Substitutions in a nanobody against an antibiotic biosynthesis monooxygenase family protein

The target, an antibiotic biosynthesis monooxygenase family protein from Actinomycetes: MRGVFVIVYLRAPRGDRRAVRAAYRRISWVNEAVPGLLRAELLTDEADPDRMALLSEWVDLPAFRAWQSGPDHEGGKKNSALRDYQDRSHGPHYVVYRQDGVDDADRPA

The starting nanobody: QVQLQESGGGLVQAGGSLRLSCAASGSITSDAVMGWYRQAPGKQREFVAISTSERTYYAGSVKGRFTISRDNAKNTVYLQMNSLEPEDTAVYYCNVFQNGKAYWGQGTQVTVSA

Predicted starting complex, target first:
């Protein structure tokens, strides 16, 4: 079964990860179950102490999009504490990957 | 904005079957996740099954015995429960998750007697 991984890029000013951790604890999935969310991890870049990432794994893309939501979600995210720590220095502040089926590839036509 | 009504619960002997239905009213998006959860006395509510617009997913304890399905024209989700065991005794809750918000039904009791 192939899931979806979402990586949110974050920046902790001067390496102060406590502020980012506090903001993470206010994300909705910390306070209530979200269907199809398999796991979430807050990560620190070993090479750059100012950089962090939020990794989440989802059963599929529709499950993630139901959480991410449409126009109402955009307005409802105005109080997200992680917004202040989004890192756009190397591109968009998040990316979405589908797990690659290493064993599925290369079937003959 | 979404209201949910479960039906189909009841008392059944072990080995029997039941079919739960959940009718949703209101606006249901194409990316809605619909599902079933259950709570036995003294236990936490636990995942049973969900249906996204693409696939279905089951808890290990019910896989092969329970089948979730949905009728998008009627905004209804079903749970066919076969080979029921006393451990399946619980209140079963319908859930719709969309636009970052969860909607829950009031629950329907399923009791499986030995």
């Amino acid at each position: 079964m192939r899931g979806v991984f979402v990586i949110v890029y974050l920046r902790a000013p001067r390496g102060d990860r406590r502020a980012v951790r506090a903001a993470y604890r206010r994300i909705s999935w910390v306070n209530e179950a979200v269907p199809g969310l398999l796991r979430a991890e807050l990560l620190t870049d070993e090479a750059d102490p100012d950089r962090m990432a939020l990794l989440s794994e989802w059963v599929d893309l529709p499950a993630f999009r139901a959480w991410q939501s449409g126009p109402d979600h955009e307005g409802g995210k105005k109080n997200s504490a992680l917004r202040d720590y989004q890192d756009r220095s190397h591109g968009p502040h998040y990316v979405v990957y589908r797990q690659d089926g290493v064993d599925d590839a290369d079937r003959p036509a | 904005q979404v209201q949910l009504q479960e039906s189909g619960g009841g008392l059944v002997q072990a080995g029997g079957s039941l079919r739960l239905s959940c009718a949703a009213s209101g606006s249901i998006t194409s990316d809605a996740v619909m599902g079933w959860y259950r709570q036995a006395p003294g236990k936490q509510r636990e995942f049973v099954a969900i249906s996204t617009s693409e696939r279905t997913y089951y808890a290990g304890s019910v896989k092969g015995r329970f089948t979730i399905s949905r009728d998008n024209a009627k905004n209804t989700v079903y749970l066919q429960m076969n080979s029921l065991e006393p451990e399946d005794t619980a209140v079963y809750y319908c859930n719709v998750f969309q636009n970052g918000k969860a909607y829950w039904g009031q629950g329907t009791q399923v009791t499986v007697s030995a």

The site comprises target loop residues, including V34, P35, V59 and D60, and a helix bearing P62, A63, A66 and W67. The binder's CDR2 lies around target D60, its CDR3 reaches target A66, and V33 in its CDR1 rests against target P35 and A63. Numbering is sequential along each chain and follows no antibody scheme. All structures and effects described here come from computation, not from experiment.

Candidate 1 carries T52K, replacing a CDR2 threonine that lies against target D60 and hydrogen-bonds to it. Predicted affinity is far lower than for the starting design, and no reliable binding mode emerges. Although lysine complements the aspartate's charge, it is probably too long for this close contact.

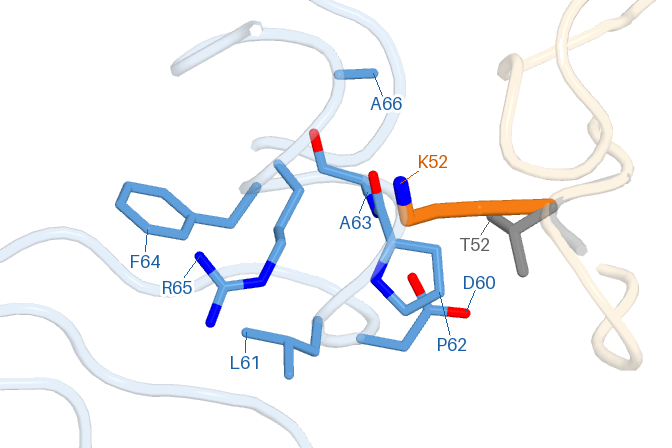
T52K overlaid on the earlier pose near target D60, P62 and A63, with the old side chain gray, the new one orange and target residues blue. The close-ups each come from a single predicted structure, whose polar contacts are dashed; the text counts only contacts that most of the models share.

Candidate 2 combines R55T, N99D and K101R. Binder R55 only grazes target M1, R2 and D60, binder N99 shares a backbone hydrogen bond with target A66, and binder K101 has no stable contact. Predicted affinity is essentially unchanged, so the starting design stays. The new threonine meets target M1 and hydrogen-bonds to D60, while the aspartate keeps the backbone bond and adds a bond to target S69. Binder Y57, however, trades its hydrogen bonds to target V59 and D60 for contact with L38, so gains and losses may cancel.

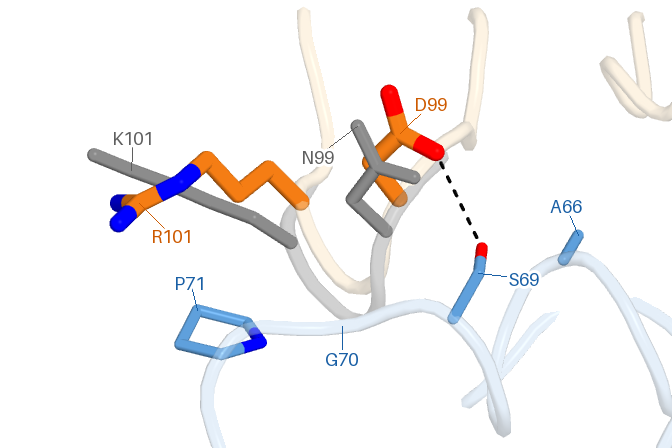
N99D and K101R with target A66, S69, G70 and P71.

Candidate 3 makes N99S, at the residue bonded through its backbone to target A66. The substitution is computed to be unfavorable. Serine loses that bond and only brushes target A66 and S69 to P71, suggesting that this side chain influences how the CDR3 backbone sits.

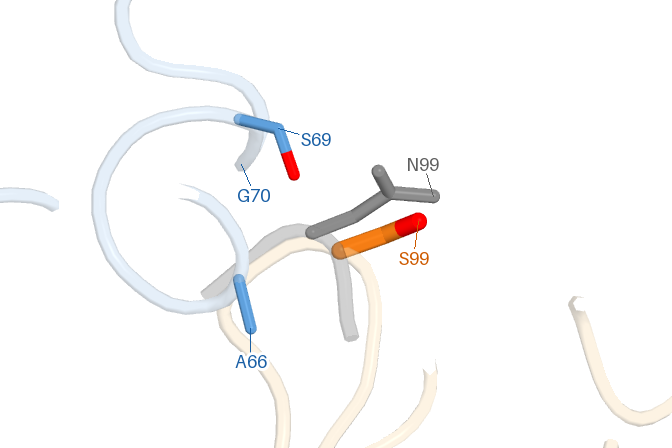
N99S with target A66, S69 and G70.

In candidate 4, R55E reverses the charge of a residue loosely touching target M1, R2 and D60. Predicted affinity stays about the same, and the substitution is not kept. Glutamate makes only marginal contact with target D60, so charge here seems to matter little.

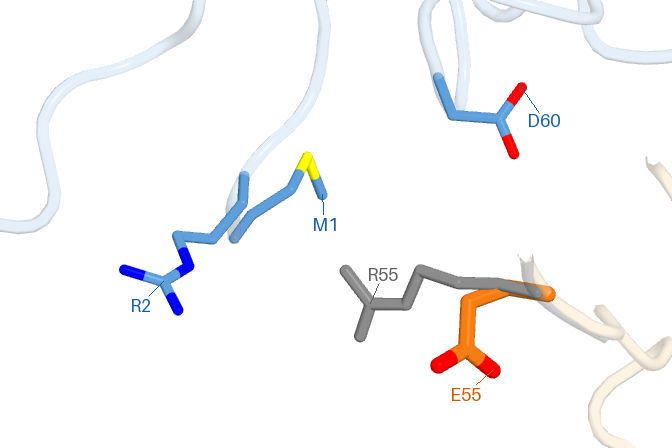
R55E with target M1, R2 and D60.

Candidate 5 introduces Y58P, N99M and A102H. Of the old residues, only N99 engages the target consistently, through its backbone bond to A66. The combination is computed to be favorable and becomes the best design so far, with all three substitutions carried forward. Methionine preserves the backbone bond, and proline makes no stable contact. Histidine rests against target E32 and P35 and hydrogen-bonds to the backbone of target A33. This wider interface plausibly explains the gain, although no substitution is isolated.

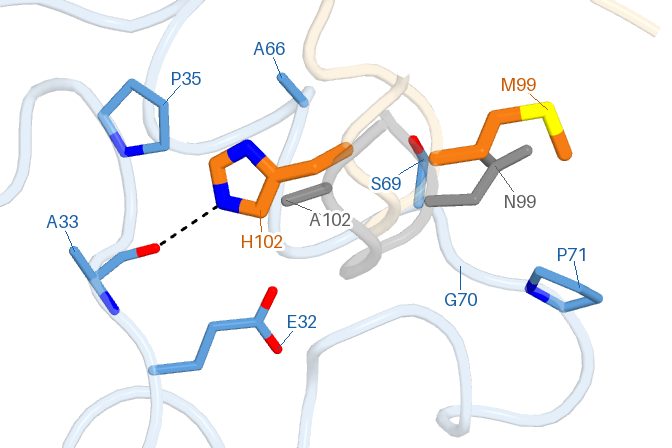
N99M and A102H with target E32, A33, P35 and A66.

Candidate 6 makes Q98V at a CDR3 residue that only skims target A66. Predicted affinity is far lower, and the binder cannot be placed reliably. The contacts do not explain this; glutamine may support the loop's shape.

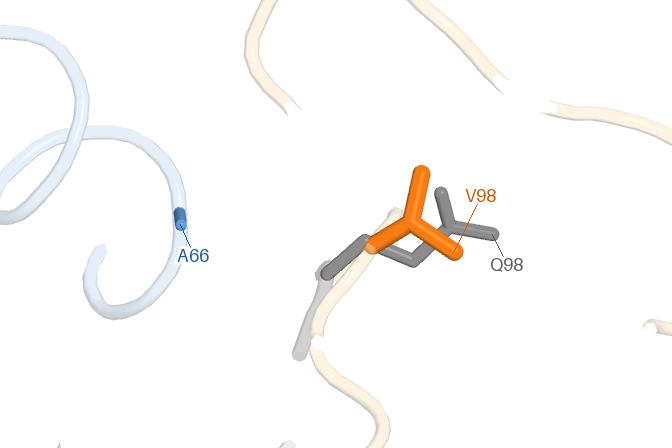
Q98V overlaid on the earlier pose beside target A66.

Candidate 7 carries G100H, replacing a glycine that also shares a backbone hydrogen bond with target A66. It is computed to be strongly unfavorable, with no well-defined complex. A side chain here may crowd the end of the target helix or disfavor a turn that glycine adopts easily.

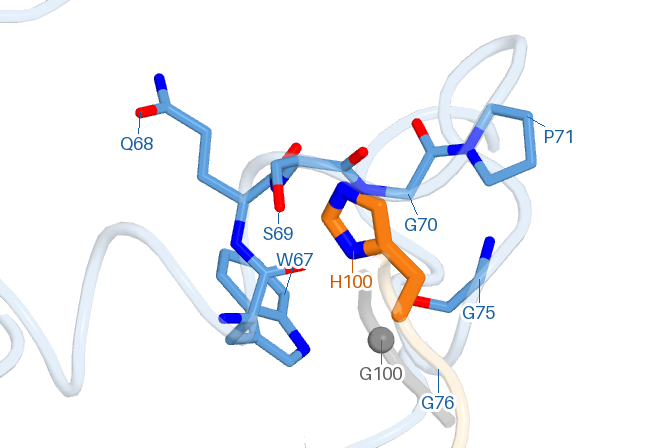
G100H overlaid on the earlier pose near target W67, S69, G70 and P71.

Candidate 8 combines D31I, M99D and H102Q. The old aspartate lies against target R65, the methionine bonds to the A66 backbone, and the histidine contacts target E32, A33 and P35. The set is computed to be roughly neutral and is not kept. Isoleucine still meets target R65, and the new aspartate retains the backbone bond while adding one to target S69. Glutamine hydrogen-bonds to target E32 and the A33 backbone and touches P35, so it appears able to do much the same job as histidine.

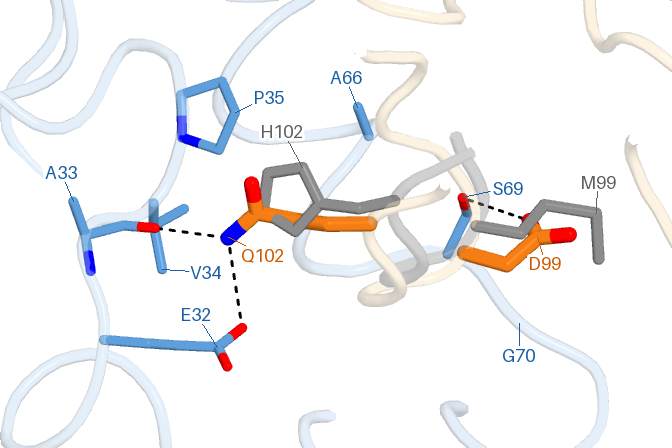
H102Q and M99D with target E32, A33, P35, A66 and S69.

In candidate 9, F97I replaces a ring nestled among target V34, P35, A66 and W67. Predicted affinity is much lower, and no dependable binding mode remains. Isoleucine is also hydrophobic, but probably lacks the reach and flat face needed to bridge the target's loop and helix.

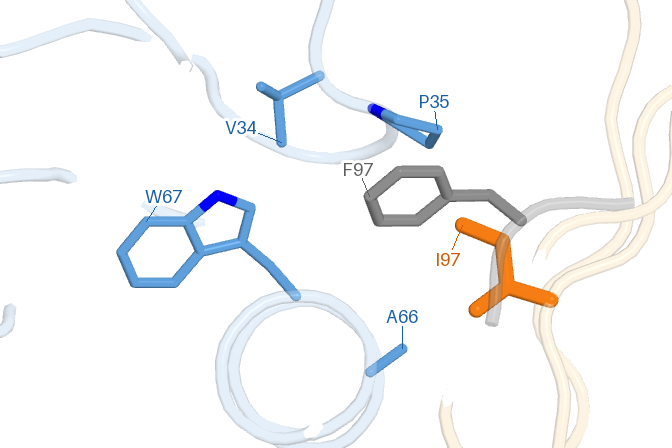
F97I with target V34, P35, A66 and W67.

Candidate 10 alters CDR2 with E54N, R55Q and Y57M. The glutamate touches target P62 and sits near the like-charged D60, the arginine is peripheral, and the tyrosine contacts target M1, V59 and D60, hydrogen-bonding to the V59 backbone and to D60. The set is computed to be strongly unfavorable. The binder adopts a different pose, with asparagine grazing target M1 and D60, glutamine on V59, and methionine against G36, L37 and V59. Any relief of charge repulsion seems outweighed, perhaps by loss of the tyrosine ring.

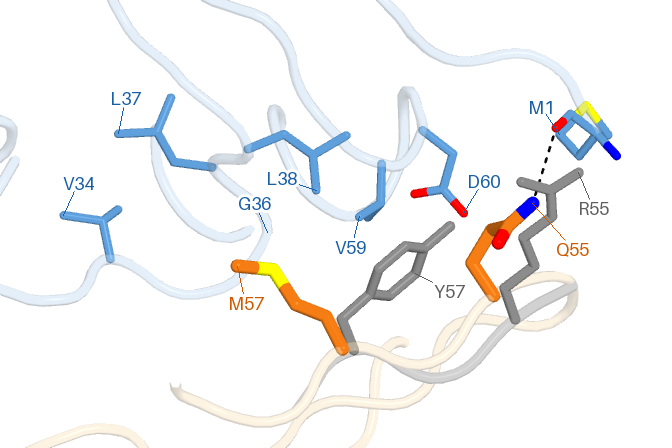
Y57M and R55Q near target G36, L37, V59 and D60, with the old binder overlaid on the new pose.

Candidate 11 alters CDR3 with M99N, G100K and H102E. The first two positions bond to the backbone of target A66, and the histidine meets target E32, A33 and P35. Predicted affinity is far lower, with no reliable placement. Asparagine is tolerated in the starting design, so the likelier causes are loss of glycine or a new negative charge beside target E32.

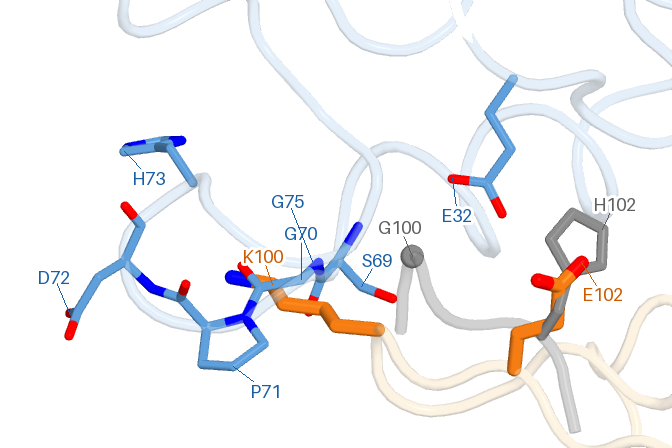
G100K and H102E overlaid on the earlier pose near target E32, S69, G70 and P71.

Candidate 12 carries I50N, Y57I and G100N. The old residues contact, respectively, target P35, the target's M1, V59 and D60, and the A66 backbone. Together the substitutions are computed to be highly unfavorable, leaving no convincing complex. Several parts of the interface change at once, so the loss cannot be assigned to one.

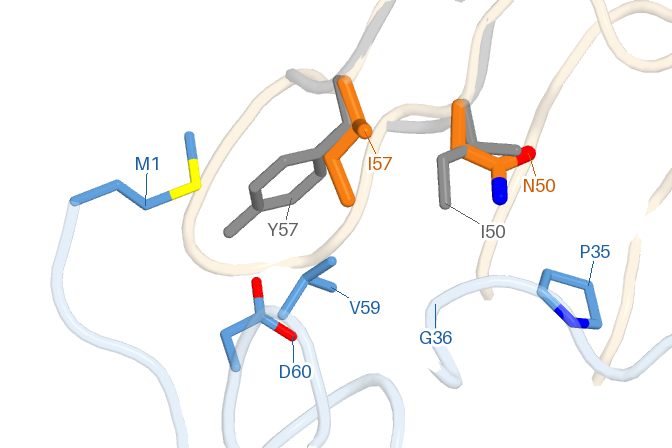
Y57I and I50N overlaid on the earlier pose near target M1, P35, V59 and D60.

In candidate 13, D31G removes the CDR1 side chain lying against target R65. Predicted affinity is about the same, and the aspartate is retained. Glycine only brushes target P62 and A66, which suggests that the R65 contact contributes little.

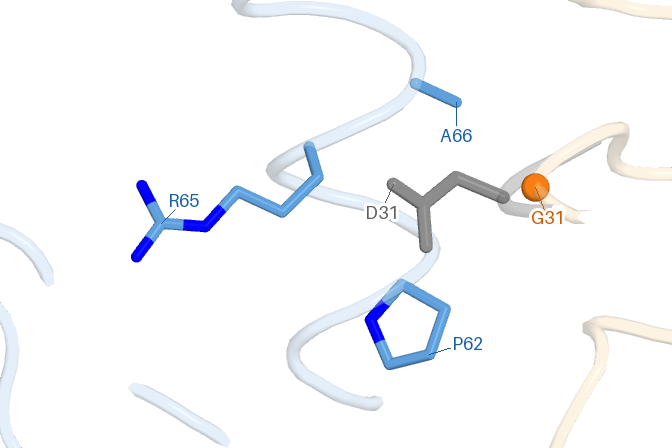
D31G with target P62, R65 and A66.

Candidate 14 combines D31L, T52R and F97Y, at residues that contact target R65, target D60 and the target's hydrophobic patch around P35 and W67. Predicted affinity is much lower, and the binding mode is unresolved. Arginine may be too long at binder position 52, as lysine seems to be, and the tyrosine hydroxyl may suit the nonpolar patch poorly.

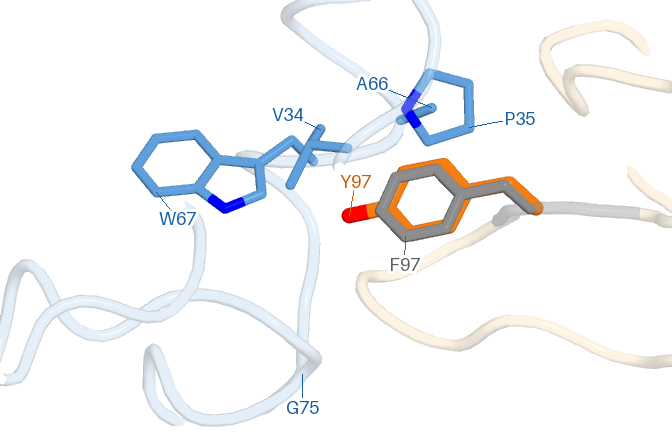
F97Y overlaid on the earlier pose among target V34, P35, A66 and W67.

Candidate 15 makes Q98W at the glutamine that lightly touches target A66. This is computed to be strongly unfavorable, with no reliable pose. Contacts again offer no explanation, but the similar result for small and large hydrophobic replacements points to a structural role for glutamine.

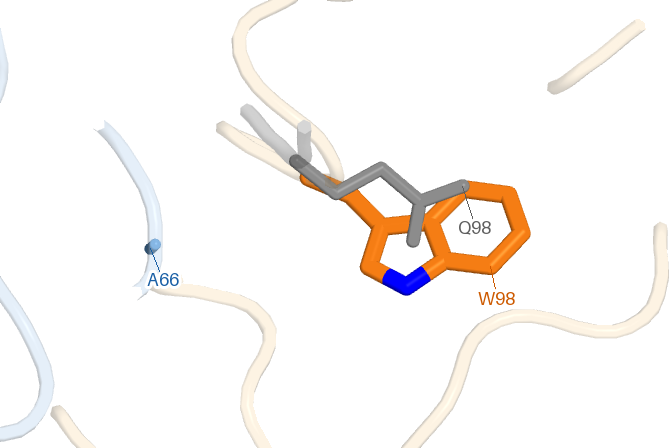
Q98W beside target A66.

Candidate 16 introduces D31K, I50D and F97Y. The aspartate touches target R65, the isoleucine target P35, and the phenylalanine target V34, P35, A66 and W67. Predicted affinity is far lower, and no clear complex forms in the model. Burying a charge against target P35 is probably costly, though the added hydroxyl, or lysine near target R65, could also contribute.

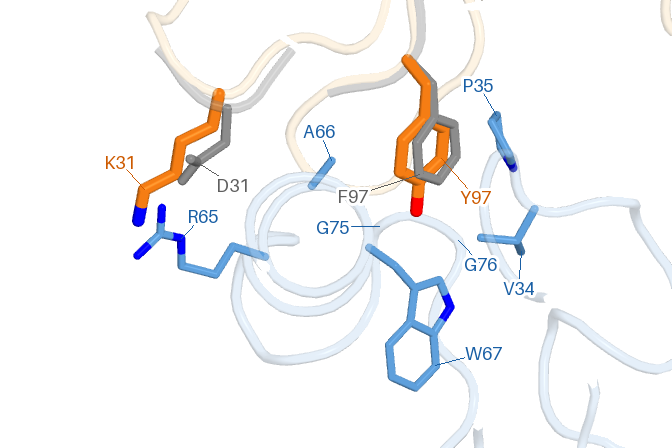
F97Y and D31K overlaid on the earlier pose near target P35, R65, A66 and W67.

Candidate 17 carries D31E, T52L and G100A, replacing residues that touch target R65, hydrogen-bond to target D60 and bond to the target A66 backbone, respectively. The set is computed to be highly unfavorable, with no trustworthy placement. Leucine cannot supply the threonine's hydrogen bond, and even alanine may disturb the CDR3 turn, but these effects are not separated.

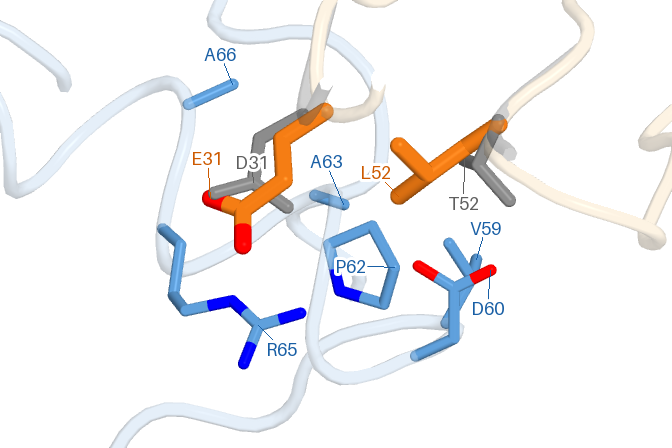
T52L and D31E overlaid on the earlier pose near target D60, P62, A63 and R65.

Candidate 18 makes R55T alone, replacing the arginine that grazes target M1, R2 and D60. Predicted affinity is higher, and this becomes the best design so far. Threonine settles against target M1 and D60 and hydrogen-bonds to D60. Binder Y57 gains contact with target L38 while losing its bond to the V59 backbone and its interactions with D60. A short hydroxyl-bearing side chain probably fits here more closely than arginine or glutamate. The same contacts bring no net gain in candidate 2, so the benefit apparently depends on the other residues present.

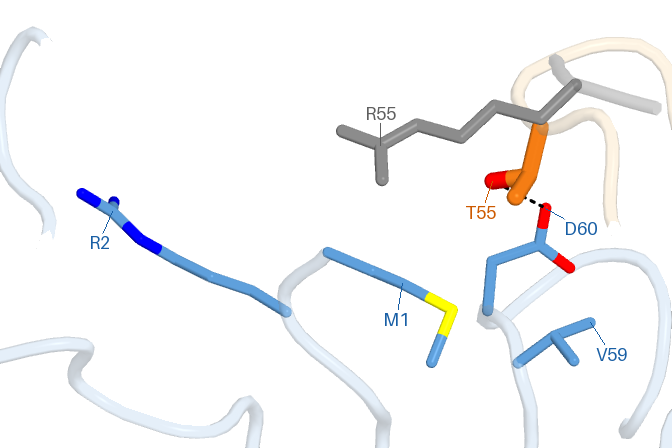
R55T with target M1, R2, V59 and D60.

Candidate 18 is the best design overall, carrying R55T, Y58P, N99M and A102H. Its predicted affinity is far higher than that of the starting design, and its interface is modelled with moderate confidence.

Its sequence: QVQLQESGGGLVQAGGSLRLSCAASGSITSDAVMGWYRQAPGKQREFVAISTSETTYPAGSVKGRFTISRDNAKNTVYLQMNSLEPEDTAVYYCNVFQMGKHYWGQGTQVTVSA

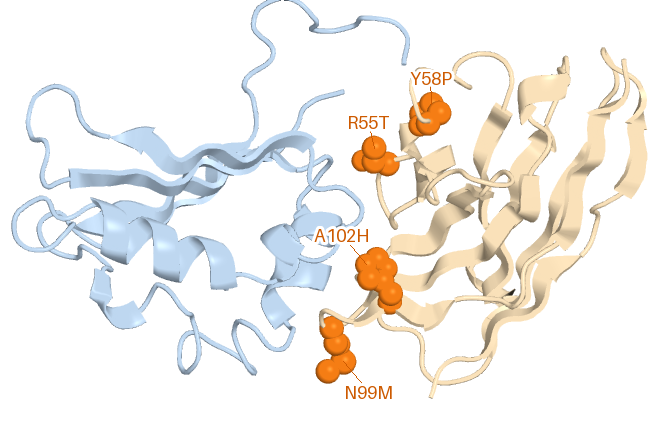
The whole final complex, with the target pale blue, the binder pale orange and side chains that differ from the start as orange spheres.

The predictions favor a binder with a hydrophobic center over target P35, formed by binder V33, I50 and F97, with the phenylalanine ring extending to target A66 and W67. Around target D60 they favor short hydrogen-bonding side chains, threonine at binder positions 52 and 55, with binder Y57 alongside on target M1, L38 and V59. In CDR3 they favor keeping Q98 and G100, together with a residue at 99 that preserves the backbone bond to target A66, as methionine, asparagine and aspartate do. Histidine or glutamine at binder position 102 can reach the backbone of target A33, while binder position 31 appears permissive.

The predictions argue against long basic side chains at binder position 52, isoleucine at 97, hydrophobic replacements at 98, serine at 99 and replacing glycine at 100. Polar residues at 50, nonaromatic residues at 57 and tyrosine at 97 also look unfavorable, although they appear only in combination with other substitutions.